Swapping side chains in a nanobody against a GIY-YIG domain protein

The target was a bacterial GIY-YIG domain-containing protein: MEYYVYIIYNEVHDKYYIGQTYSLEKRITEHNLGLSKYTSKYIGGWKMIYSEKFQTREDAMKRERFLKKQKSKNFYRKLANQFMGN

The starting binder was a nanobody (VHH), numbered here sequentially along its chain: QVQLVESGGGLVQPGGSLRLSCAASGFTFSEATMNWYRQVPGQGLEWVTSISDEGRTGYADSVKGRFTVSRDNPKSTVSLQMNSLKPEDTGVYYCMALQKGGGPKYHWGQGTQVTVSS

Structure prediction before any mutation:
């Protein structure tokens, strides 16, 4: 089973969220329909700006924790730009 | 009681334009984020665009550059200018208000039909 760590951005509210999923498409839809507890305060406008695939849940969890610890809009923006530019 | 009433839908040829309007009452409109969603035949509900109480806007990639959202707080209305319409834009368009407060409150309109066909 494949695991994804992702970053979504909401330009309407200028918010970032980091999460993990097995389906990027299903998860972004859930965020935009208010079906996720944390992001439901900012329903609508969530876009996937970064994703990274892992073969194990353990590696994905380590990466997710690392990204969450950065707590920096500049870090996430730069990472997303390199991701789209590469 | 909260009411959201959409209008302006109709039948239009590909490449045409429509302007949707949503009249709101029963809540503090100036403090709400206003949203447009659409239900496309054979697909689920999808987010189209939003405009925050401070005027920040966002658009789904499929409509960016063609659709423009705006709000008129004195009139408690939100509008959606839709240009360069495509058959894929066919659906029922819903206005939705996200109120600020303790927990999120979502208020939905009844929807207005937009049909893009030759």
């Amino acid at each position: 089973m494949e695991y994804y760590v992702y970053i979504i951005y909401n330009e309407v509210h200028d918010k970032y969220y980091i999460g993990q999923t097995y389906s990027l498409e299903k998860r972004i839809t859930e965020h935009n329909l208010g079906l996720s507890k944390y992001t439901s305060k900012y329903i609508g406008g969530w876009k996937m700006i970064y994703s990274e695939k892992f073969q194990t849940r353990e590696d994905a969890m380590k990466r997710e924790r690392f990204l969450k610890k950065q707590k920096s809009k500049n870090f996430y923006r730069k990472l997303a730009n390199q991701f789209m530019g590469n | 009681q909260v009411q959201l009433v959409e209008s302006g839908g109709g039948l239009v040829q590909p490449g045409g334009s429509l302007r949707l309007s949503c009249a709101a009452s029963g809540f503090t409109f100036s403090e709400a984020t206003m949203n447009w969603y659409r239900q496309v035949p054979g697909q689920g509900l999808e987010w189209v665009t939003s405009i925050s109480d401070e005027g920040r806007t966002g658009y789904a990639d499929s409509v960016k550059g063609r659709f423009t959202v705006s709000r008129d707080n004195p009139k408690s209305t939100v509008s959606l200018q839709m240009n360069s319409l495509k058959p894929e834009d066919t659906g029922v368009y819903y206005c939705m208000a996200l109120q600020k407060g303790g927990g999120p409150k979502y208020h939905w309109g009844q929807g207005t039909q937009v049909t893009v066909s030759s």

The site consisted mostly of target loops, at E11 to H13, S40 and I43 to G45, along with helical N32 and L33 and the strand residue K47. The binder's CDR1 lay against target H13, CDR2 reached E11, V12 and K47, and CDR3 met S40 and I43. Framework residues covered target N32, L33, G44 and G45 and also reached I43 and K47. All structures were predicted, and every binding outcome was computed from their interfaces rather than measured. Each variant added one swap to the running best, which at first was the starting binder.

In comparison to the running best, the binder carrying L98N in CDR3 showed a predicted gain in affinity. Leucine had only rested against target I43. Asparagine kept that contact and added a hydrogen bond to the backbone of target K41. A short amide probably suited this spot because it could pair with exposed loop backbone while taking up no extra room. The swap was carried forward.

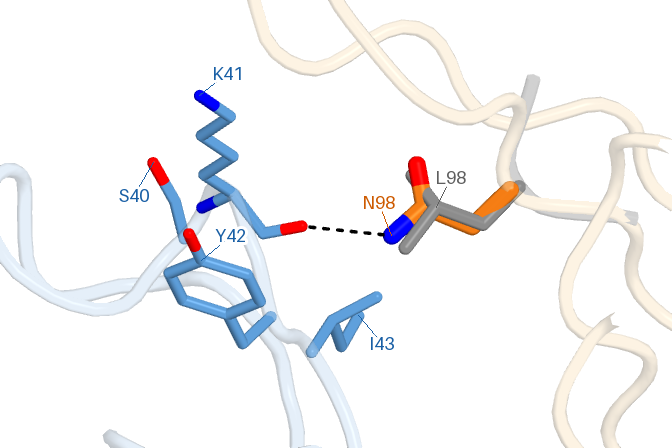
L98N near target S40, K41, Y42 and I43, with the old side chain in gray, the new one in orange and target residues in blue. Dashes in these pictures mark polar contacts in a single prediction; the discussion ignores those that don't recur across predictions.

Had the binder taken on R56K in CDR2, the predicted result would have been essentially no change in binding. Arginine had hydrogen-bonded to the backbone of target E11 and V12 and leaned on V12. Lysine kept only the leaning contact, which suggests those bonds added little as long as a long, positively charged side chain remained. R56 stayed.

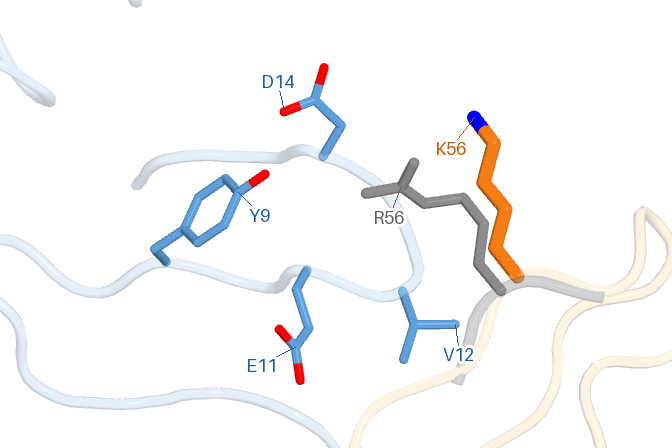
R56K with target Y9, E11, V12 and D14.

Following N98K, the target was predicted to be bound worse than by the running best. Lysine touched target K41 and I43 but gave up the hydrogen bond to the K41 backbone. That loss, perhaps compounded by placing one positive charge near another, was the likely cost. N98 was retained.

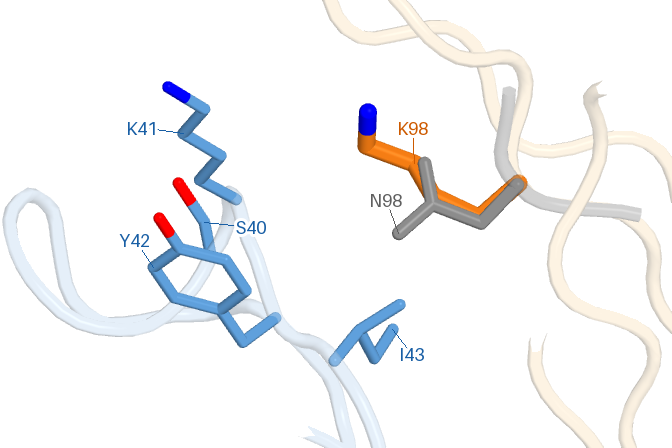
N98K with target S40, K41, Y42 and I43.

Relative to the running best, I51F in CDR2 strengthened the modelled association. Isoleucine had only grazed target V12, and phenylalanine made no lasting contact with the target. Elsewhere, binder R56 gained contact with target D14 but lost its bond to the V12 backbone, binder Y59 gained a backbone hydrogen bond to target E11, and binder W47 left target N32. The larger ring may have acted indirectly by resettling CDR2, though these mixed changes did not clearly explain the gain. F51 joined N98 in the running best.

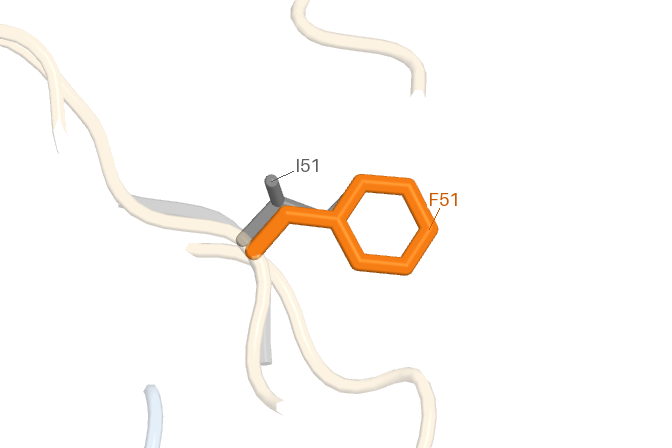
I51F, with no target residue close enough to be drawn.

Y106F in CDR3 yielded a binder expected to grip the target less firmly than the running best. The ring still lay against target I43, but removing the hydroxyl removed the hydrogen bond to the backbone of target S40. Binder P104 also lost its contact with S40. The hydroxyl therefore seemed to help hold this part of CDR3 against the target loop, and tyrosine was kept.

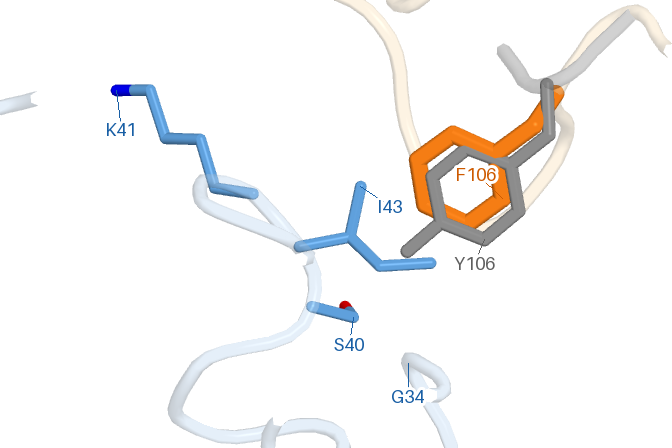
Y106F with target G34, S40, K41 and I43.

For the complex, N35F in CDR1 was predicted to be a strongly affinity-reducing change. Asparagine had scarcely reached target I43, whereas phenylalanine pressed against it. In CDR2, R56 regained its bond to the target V12 backbone but left D14, and Y59 lost its bond to target E11. Although a nonpolar group is a natural partner for isoleucine, the rigid ring may have been too bulky here. The swap was dropped.

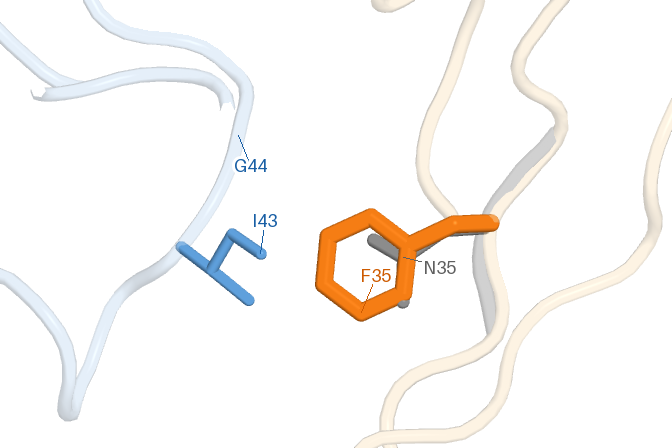
N35F with target I43 and G44.

Compared with the running best, the binder carrying P104Q in CDR3 showed no real change in computed affinity. Proline had touched target S40, and glutamine touched both S40 and K41 without forming a hydrogen bond. Extra contact with a flexible lysine apparently counted for little, so P104 remained.

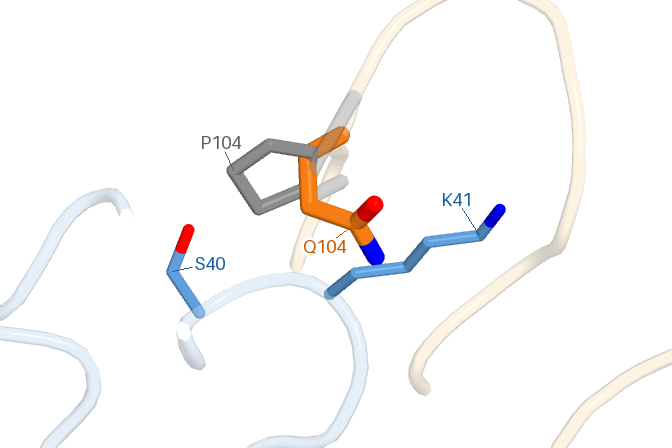
P104Q with target S40 and K41.

With Y59H in CDR2, the expected result was binding much like that of the running best. Both residues hydrogen-bonded to target E11 and K47 through their own backbone. Any ordinary side chain leaves those backbone atoms available, which probably explains why the smaller ring was tolerated. Y59 was left in place.

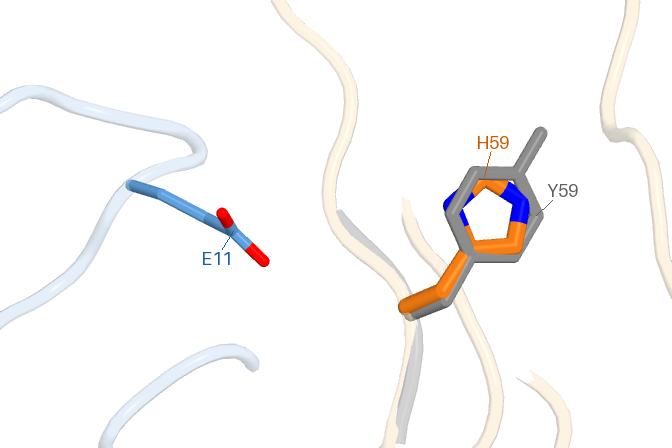
Y59H with target E11.

After S50A in CDR2, the target was predicted to be held about as well as by the running best. Alanine sat against target V12 just as serine had, and binder W47 gained contact with V12 too. The serine hydroxyl appeared dispensable beside this nonpolar residue, but removing it brought no advantage, and S50 stayed.

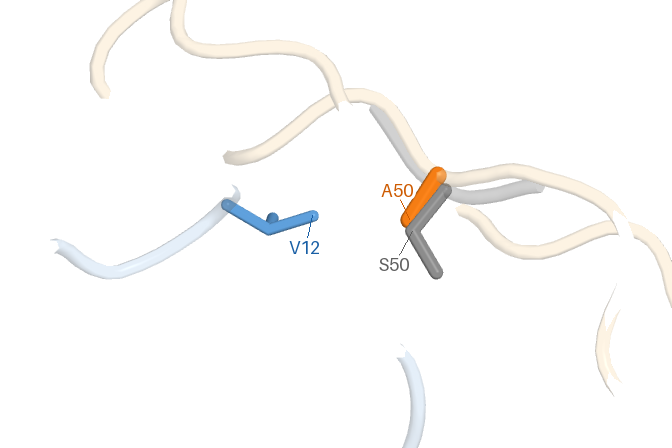
S50A with target V12.

Relative to the running best, Y106G greatly weakened the computed association. Glycine lost both the hydrogen bond to the target S40 backbone and the contact with I43. Phenylalanine, which kept the ring, had suffered less, so the ring and hydroxyl each seemed to contribute, although glycine may also have loosened the loop. Y106 was retained.

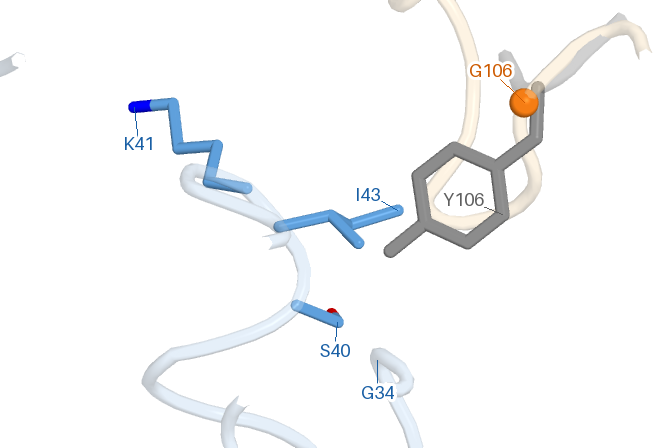
Y106G with target G34, S40, K41 and I43.

S50G gave a binder predicted to grip the target about as firmly as the running best. Glycine made only glancing contact with target V12, but binder W47 and S52 both came up against that valine. These neighbors probably made up for the missing side chain. The running best was unchanged.

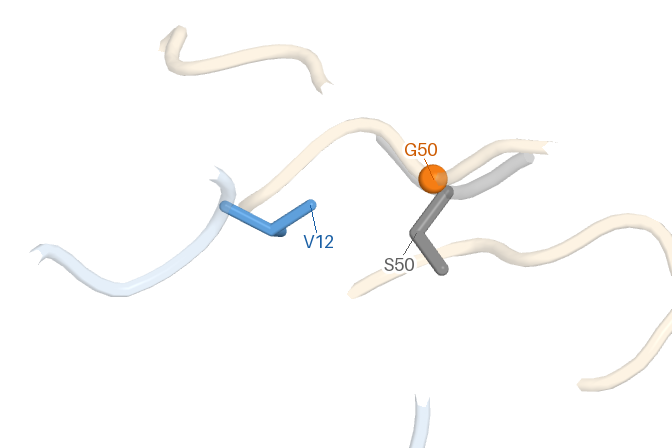
S50G with target V12.

R56P was a severely affinity-reducing change in the prediction. Arginine had bonded to the target E11 backbone and lain along V12 and D14, while the proline variant could not be placed reliably on the target. Unlike the tolerated lysine, proline lacks both reach and charge, and it constrains the backbone. Any of these could have mattered, and the swap was discarded.

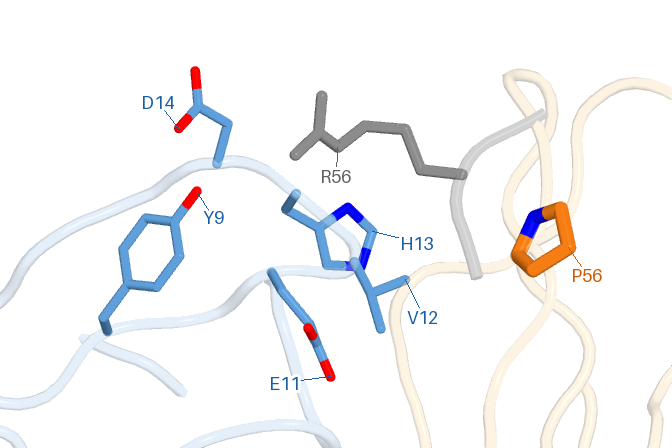
R56P laid onto the earlier design's pose, with target Y9, E11, V12, H13 and D14.

Against the running best, the binder carrying S50H showed a large predicted loss of affinity. Serine had fitted against target V12, but with histidine the modelled binding arrangement became uncertain. Since alanine and glycine had been tolerated, the simplest inference was that the space could not hold a ring. S50 was kept.

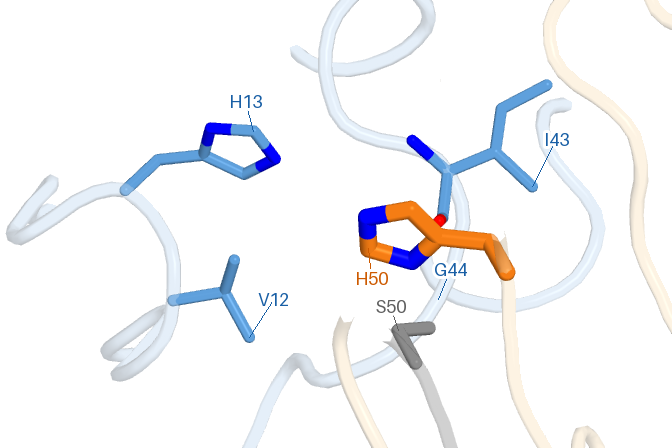
S50H with target V12, H13, I43 and G44.

Had the binder adopted G58N in CDR2, the expected result would have been a steep loss of binding. Glycine had just brushed target E11 and V12, and the variant gave no dependable complex whose contacts could be read. Glycine may have been needed for close approach, or for a backbone shape that other residues adopt less easily. It stayed.

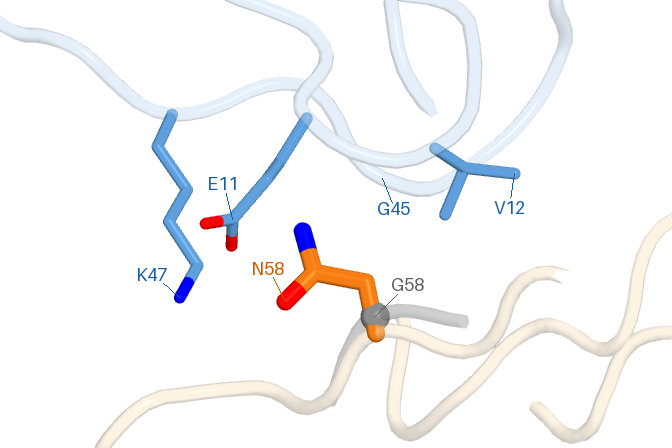
G58N with target E11, V12, G45 and K47.

Following T33Y in CDR1, the target was predicted to be bound far worse than by the running best. Threonine had rested on target H13, whereas the tyrosine variant found no convincing position on the target. The much larger side chain plausibly crowded the site, and it was not carried forward.

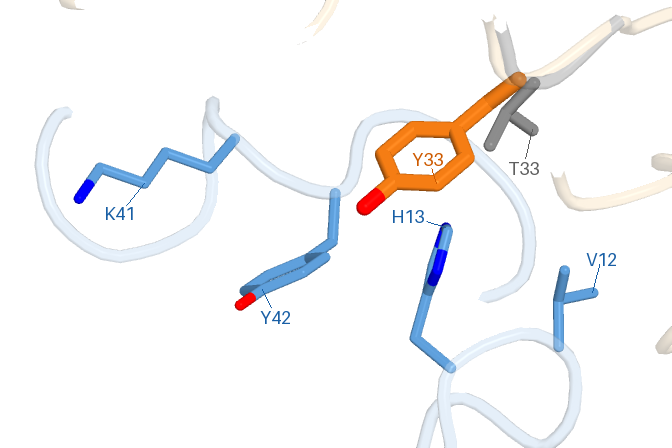
T33Y with target V12, H13, K41 and Y42.

Relative to the running best, N35L strengthened the predicted association. Leucine turned the faint touch of asparagine on target I43 into a steady nonpolar contact. Binder Y59 lost its bond to target E11, as it had with N35F, so that loss alone was unlikely to explain the earlier decline. Both replacements reached I43, but the smaller, more adaptable leucine probably did so without crowding. L35 was added to the running best.

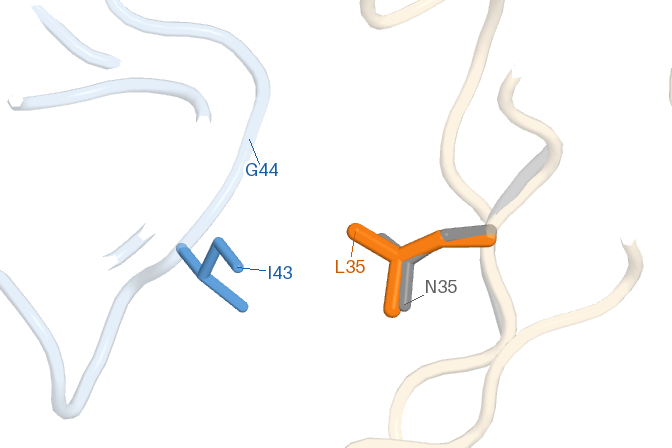
N35L with target I43 and G44.

T33Q yielded a binder modelled to grip the target less firmly than the running best. In place of threonine's simple contact with target H13, glutamine hydrogen-bonded to H13 and to the backbone of I43, and binder K64 gained a salt bridge with target E11. The contacts did not explain the decline. Together with T33Y, it hinted that larger side chains fitted poorly here, and T33 remained.

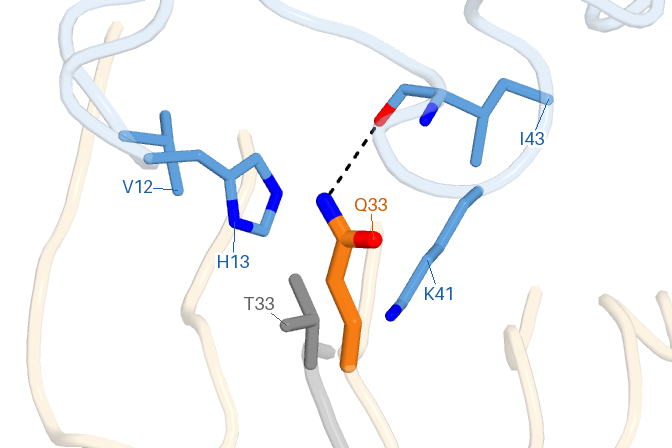
T33Q with target V12, H13, K41 and I43.

For the complex, N98Y was computed to reduce affinity sharply. Tyrosine lay against target K41 and I43 but lacked asparagine's hydrogen bond to the K41 backbone, and binder Y37 lost contact with I43. Leucine, lysine and tyrosine had all missed that bond and all trailed asparagine, with the bulk of tyrosine probably adding a further cost. N98 stayed.

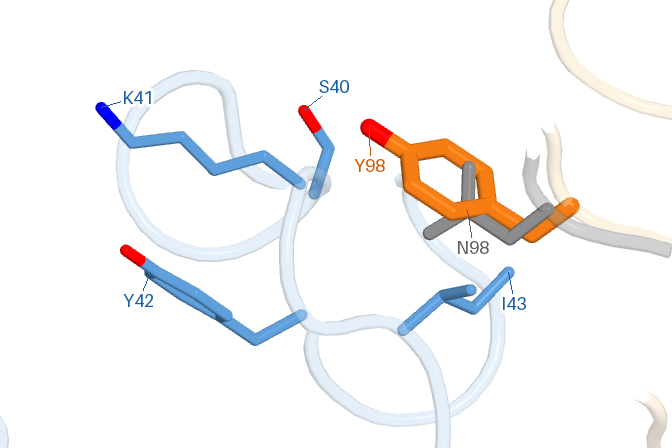
N98Y with target S40, K41, Y42 and I43.

In comparison to the running best, the binder carrying S50N showed a predicted loss of affinity. Asparagine kept serine's contact with target V12 and added a hydrogen bond to the G44 backbone, while binder W47 gained contact with target K47. Those additions did not account for the loss, but size offered a likely reason: glycine and alanine matched serine, asparagine fared worse and histidine far worse. The swap was not kept.

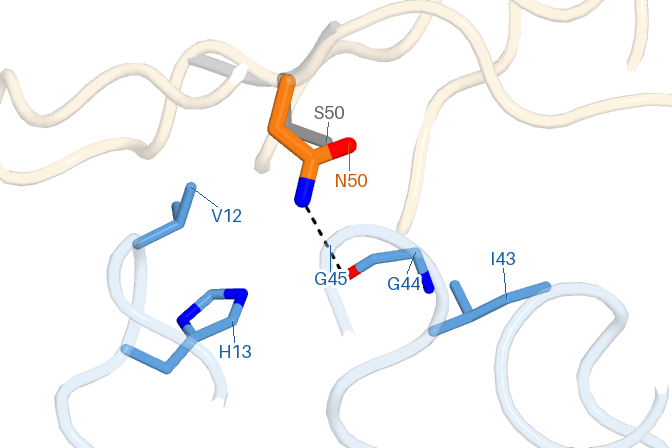
S50N with target V12, H13, I43, G44 and G45.

The best design overall carried N35L+I51F+L98N and was predicted to bind far better than the starting nanobody: QVQLVESGGGLVQPGGSLRLSCAASGFTFSEATMLWYRQVPGQGLEWVTSFSDEGRTGYADSVKGRFTVSRDNPKSTVSLQMNSLKPEDTGVYYCMANQKGGGPKYHWGQGTQVTVSS

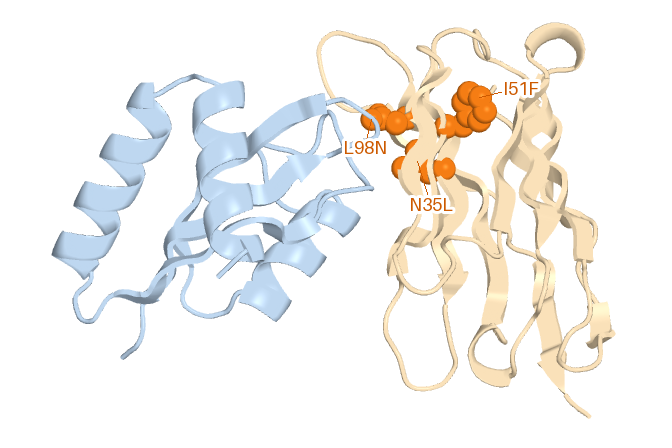
The whole final complex, with the target in pale blue, the binder in pale orange and the side chains that differ from the start as orange spheres.

Overall, the predictions favored a binder that surrounded target I43 with well-fitting side chains and hydrogen-bonded to the backbone beside it. That meant a medium-sized nonpolar leucine at binder position 35, a short amide at 98 to reach the K41 backbone, and tyrosine at 106, with its ring on I43 and its hydroxyl on the S40 backbone. Binder Y37, L45, W47, D61 and M96 supplied further contacts, including the salt bridge from D61 to target K47, but were never varied.

Along target E11 to H13, the predictions favored compact binder residues: threonine at 33, serine or smaller at 50, and glycine at 58. Position 56 accepted a long, positively charged side chain, phenylalanine at 51 appeared to help indirectly, and positions 59 and 104 each tolerated the one alternative tried. The swaps to avoid were aromatic rings at 33, 35, 50 or 98, lysine at 98, proline at 56, asparagine at 58, and any trimming of Y106. Even new hydrogen bonds, as with T33Q and S50N, came with weaker predicted binding where the site seemed to call for a small residue.